User: The target is a DUF3892 domain-containing protein from Clostridiaceae.

Target sequence: MKSLKIEKLIKDGEKNIIGYELNTGSIIDNEQAVYMIKKGELSGVRIVCDEKGKEKIEGRDFNLENLPEVK

Starting nanobody, numbered sequentially: QVQLVESGGGLVQAGGSLRLSCAASGFTNNNLLVHWYRQAPGKEREWVAAILMLFGGAHYADSVKGRFTISRDNAKNTVYLQMNSLKPEDTAVYYCNVIQFIPGAENEEYWGQGTQVTVSA

All structures and binding effects here are computed, not measured.

What does L33→T + F101→E do to the nanobody?

Expert: Predicted binding is much weaker. Originally, L33 in CDR1 grazes the target's I10 and I18, while F101 in CDR3 rests against its I10, I27 and V70. The variant cannot be placed reliably, plausibly because polar replacements suit this hydrophobic patch poorly. The starting design remains the template.

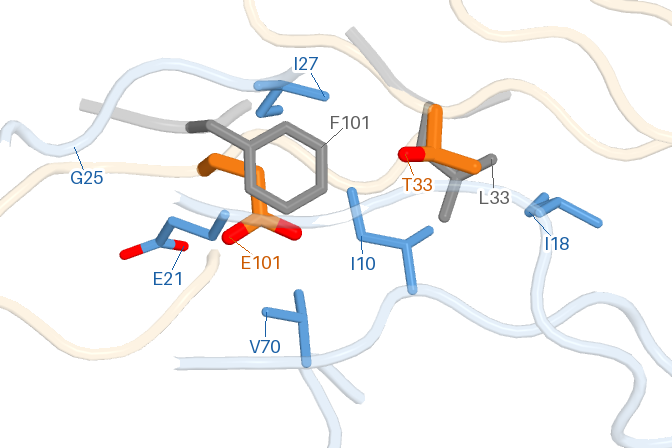
L33→T + F101→E near target I10, I18, I27 and V70, with old side chains gray, new ones orange and target residues blue. Throughout, dashed lines are the polar contacts of just the one model drawn; some don't hold up in repeat predictions, and the text doesn't count them.

User: What about P103→G + N107→D?

Expert: Predicted binding is essentially unchanged, so neither is kept. Glycine loosens proline's contact with target G25. D107 gains a salt bridge to target K8 but sits near the negatively charged target E21, so gains and costs may cancel.

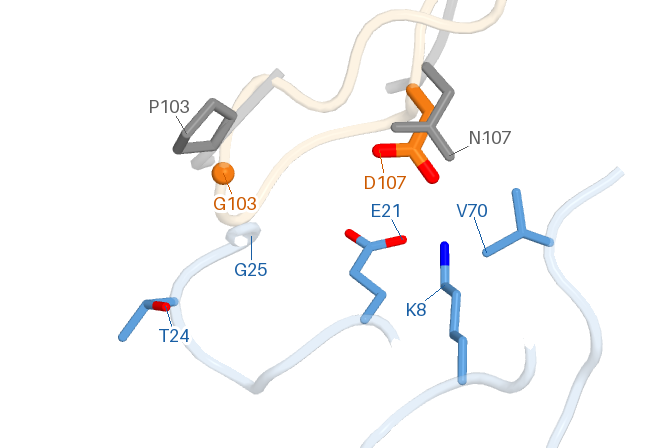
P103→G + N107→D near target K8, E21, T24 and G25.

User: And Q100→H + I102→L?

Expert: The calculation is indifferent, and the template stays. Neither CDR3 position touches the target consistently, before or after, which probably explains why.

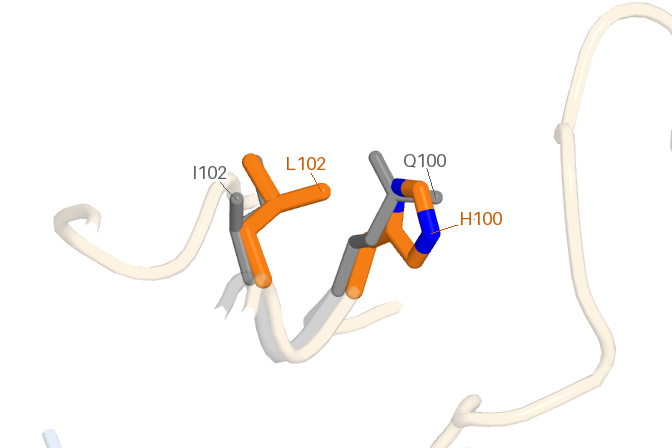
Q100→H + I102→L, with no target residue close enough to draw.

User: How does G56→P + N107→D fare?

Expert: It outperforms the template in silico, and both mutations are carried forward. N107 only brushes target E21 and V70, whereas D107 again pairs with target K8. P56 comes just within reach of target D29 and may stiffen CDR2. The binder's L33 and I99 also settle against target I10 and V70, respectively. Neither mutation is tested alone, so the credit belongs to the pair.

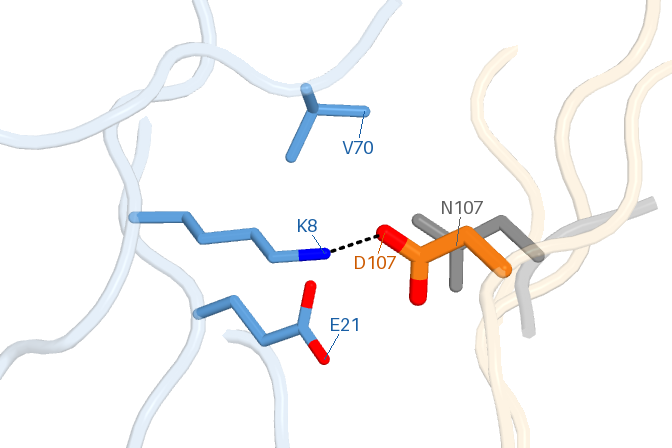
N107→D beside target K8, E21 and V70.

User: What happens with F55→S + F101→S?

Expert: The calculation disfavors it. F55 lies across target I27, I28 and D29; serine keeps only D29 of these, adding a hydrogen bond to target Q32. S101 trades target I10 and V70 for hydrogen bonds to E21 and the G25 backbone. These bonds apparently cannot repay the loss of both rings together.

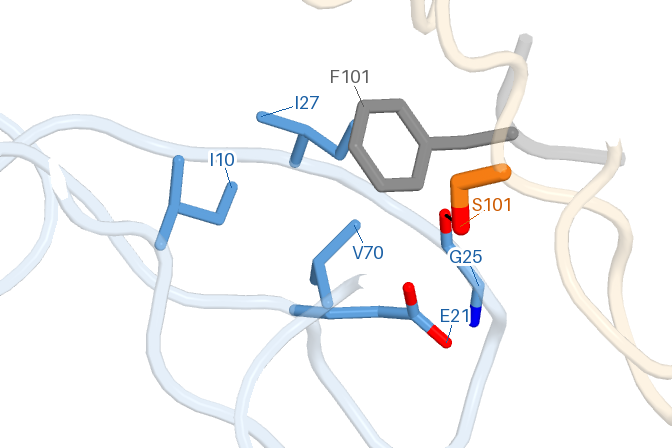
F101→S among target I10, E21, G25, I27 and V70.

User: And F55→M + F101→Y?

Expert: This pair underperforms by a wide margin in silico. M55 reaches target Q32 instead of I27, Y101 retains phenylalanine's partners, and the binder's L33 loses its packing with target I10, although its P103 gains contact with target G25. These modest shifts do not readily explain so large a drop.

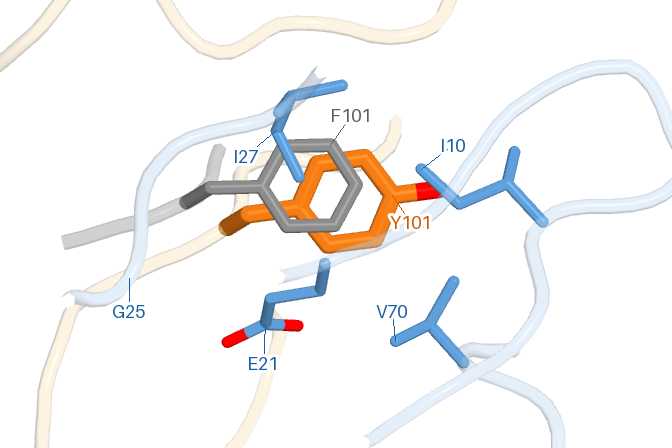
F101→Y among target I10, I27 and V70.

User: What does F101→S + P103→A give?

Expert: Predicted binding is stronger, and this becomes the template. S101 again exchanges hydrophobic contacts for hydrogen bonds to target E21 and the G25 backbone, while A103 sits against target T24, which proline only skims. Elsewhere, the binder's N31 bonds to the target's I27 backbone and its L52 meets target D29, though F55 leaves target I27. Smaller CDR3 side chains may let the loops seat more closely. This also suggests that F55→S is the liability in the earlier double-serine trial.

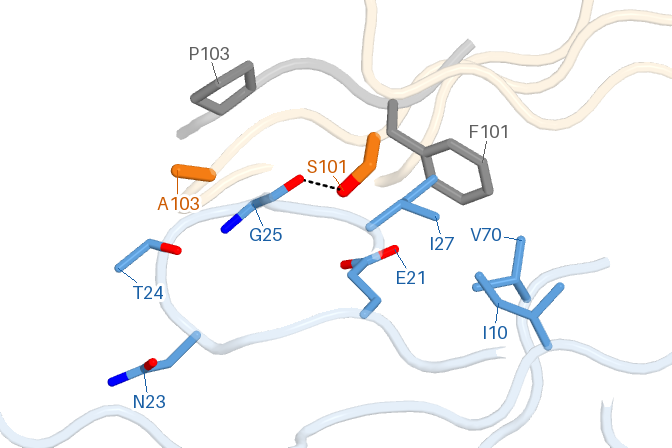
F101→S + P103→A near target E21, T24, G25 and I27.

User: How about L32→R + H35→R?

Expert: The calculation favors it, so both arginines join the template. H35 only grazes target K11, whereas the longer R35 donates a hydrogen bond to the backbone of target K71. Position 32 remains marginally in touch with target I27. The binder's D62 and S101 also gain packing with target E14 and G25, respectively. R35 offers the more visible explanation, but its effect is not isolated.

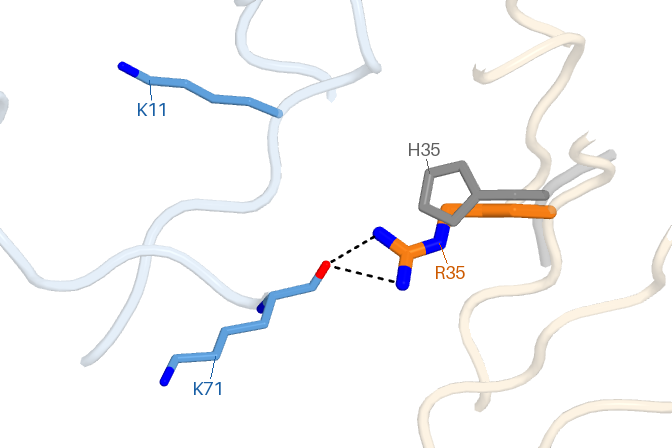
H35→R with target K11 and K71.

User: What about N31→M + A103→V?

Expert: It is predicted to weaken binding. N31 hydrogen-bonds to the target backbone at G25 and I27, whereas methionine lacks the amide and makes no lasting contact. V103 still meets target T24, so losing the asparagine is the likelier cause.

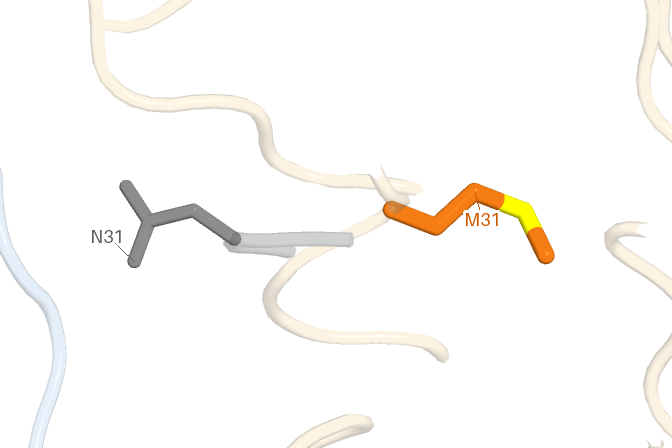
N31→M, with the old binder laid onto the new pose and no target residue close enough to draw.

User: And L33→V + H59→D?

Expert: This is computed to be highly unfavorable. In the template, L33 contacts target I10 and H59 contacts target I18; the variant has no dependable binding mode. Valine may be too short, and aspartate would bring charge to a hydrophobic contact.

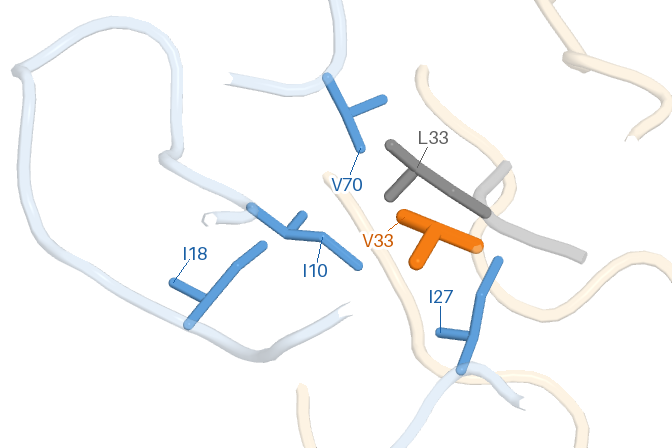
L33→V laid onto the earlier design's pose, near target I10, I18, I27 and V70.

User: What does R35→H + S101→F do?

Expert: Predicted binding is far weaker. Restoring these starting residues removes hydrogen bonds to target K71, E21 and G25, and the binder's N31 loses its bond to target I27. F101 recovers its contacts with target I10 and V70, but the polar network appears to be worth more here.

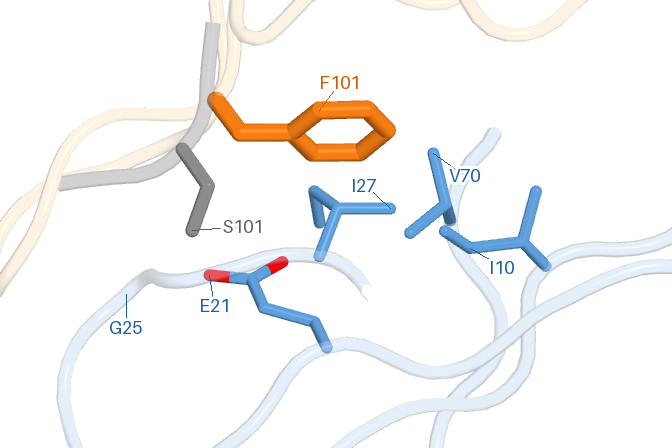
S101→F among target I10, E21, G25, I27 and V70.

User: How does F55→Y + I99→M compare?

Expert: It underperforms the template in silico. Y55 keeps the contacts with target I28, D29 and Q32, and M99 keeps target V70. With the partners unchanged, the contacts do not explain the loss.

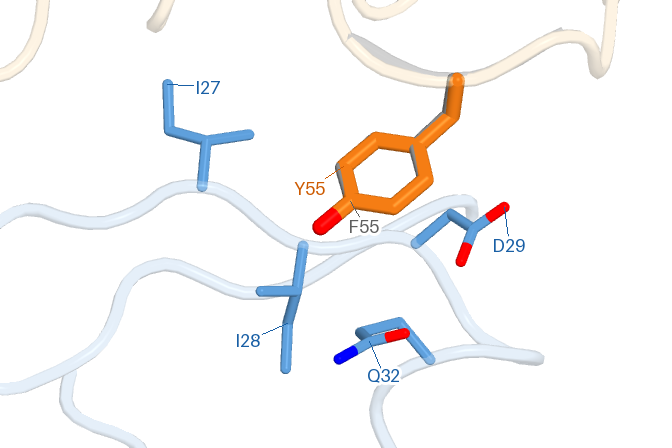
F55→Y beside target I27, I28, D29 and Q32.

User: What about L33→R + I99→L?

Expert: The calculation strongly disfavors it. L33 and I99 normally lean on target I10 and V70, and no convincing complex emerges after the change. A long, charged arginine probably fits this nonpolar surface badly, though L99 may contribute.

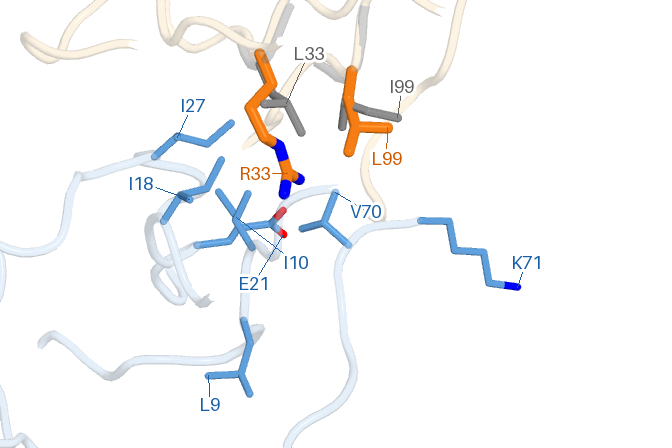
L33→R + I99→L laid onto the earlier design's pose, near target I10, I18, I27 and V70.

User: And F55→Y + S101→D?

Expert: These mutations are predicted to weaken binding greatly. The variant's placement is too uncertain to assign contacts. S101 hydrogen-bonds to target E21, and aspartate would replace its hydroxyl with a charge likely to repel that glutamate. Tyrosine may add its own cost where F55 meets target I28, D29 and Q32.

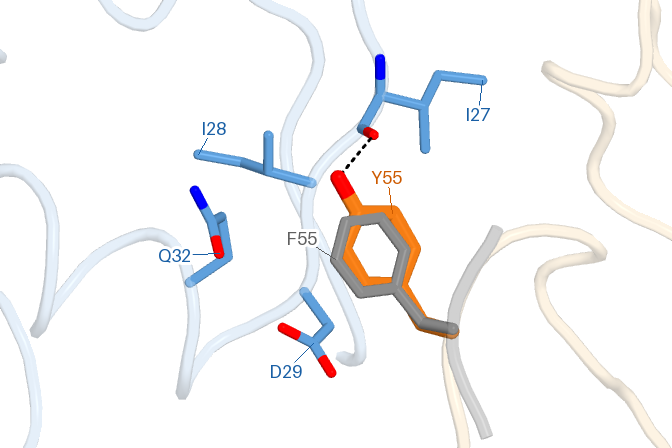
F55→Y near target I27, I28, D29 and Q32.

User: What comes of F55→T + D107→W?

Expert: It underperforms heavily in silico. T55 keeps phenylalanine's partners, but W107 gives up the salt bridge to target K8 to lie against V70 and K71. The binder's S101 also loses packing with target E21 and G25. Added bulk seems a poor substitute for the charge pair, although the smaller T55 could matter too.

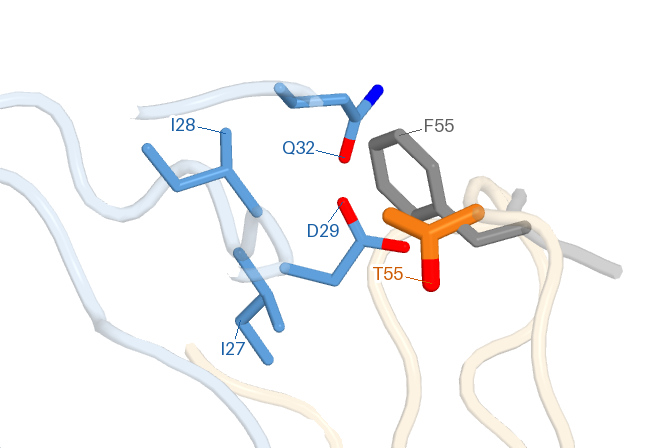
F55→T beside target I27, I28, D29 and Q32.

User: And I99→L + D107→S?

Expert: Predicted binding is much weaker. L99 still touches target V70, but S107 swaps the salt bridge with target K8 for a hydrogen bond to E21, and the binder's R35 loses its bond to target K71. Losing those polar anchors plausibly outweighs relief from charge repulsion.

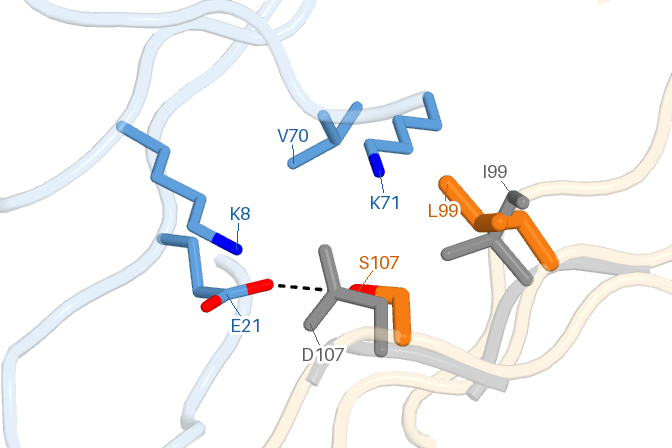
I99→L + D107→S near target K8, E21, V70 and K71.

User: What about F55→W + S101→L?

Expert: The pair is computed to be unfavorable. W55 adds packing and a backbone hydrogen bond at target I27. However, leucine cannot make serine's bonds to target E21 and G25, and the binder's A103 comes away from target T24. The CDR3 losses seem to exceed anything tryptophan adds.

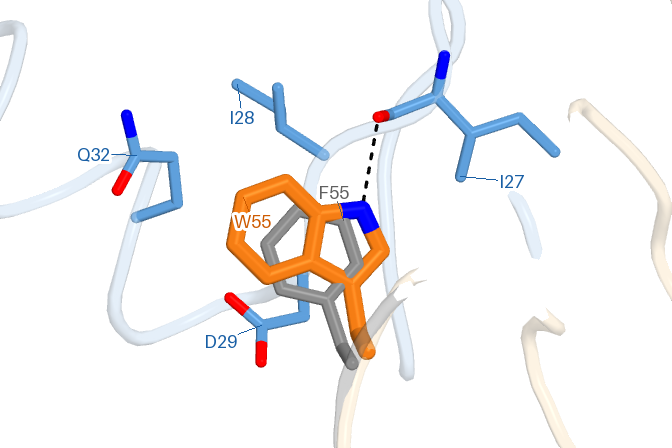
F55→W beside target I27, I28, D29 and Q32.

User: Which design is best overall, and what does this target want?

Expert: The best carries L32→R + H35→R + G56→P + F101→S + P103→A + N107→D. Its predicted binding is far stronger than the starting design's, and its interface is modelled with confidence.

Final sequence: QVQLVESGGGLVQAGGSLRLSCAASGFTNNNRLVRWYRQAPGKEREWVAAILMLFPGAHYADSVKGRFTISRDNAKNTVYLQMNSLKPEDTAVYYCNVIQSIAGAEDEEYWGQGTQVTVSA

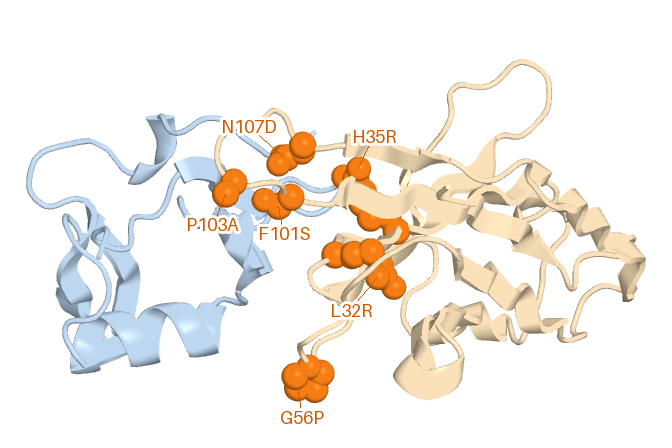
The final complex, with the target pale blue, the binder pale orange and side chains that differ from the start as orange spheres.

The predictions favor hydrophobic contacts supported by well-placed polar groups. On the binder, aliphatic L33, L52 and I99 cover the target's I10, I27 and V70. Phenylalanine at 55 lies against target I28, D29 and Q32, H59 meets target I18, and framework W47 rests on the target's D12–E14 loop.

For polar contacts, they favor an amide at 31 for the target's G25 and I27 backbone, a small hydroxyl at 101 for its E21 and G25, a long donor at 35 for its K71 backbone, and an acid at 107 for its K8. Alanine at 103 and proline at 56 accompany these gains.

They argue against shortening or charging L33, replacing F55 or I99, putting acidic or bulky residues at 101, and giving up N31 or D107. Because every trial pairs mutations, these preferences for single positions remain inferences.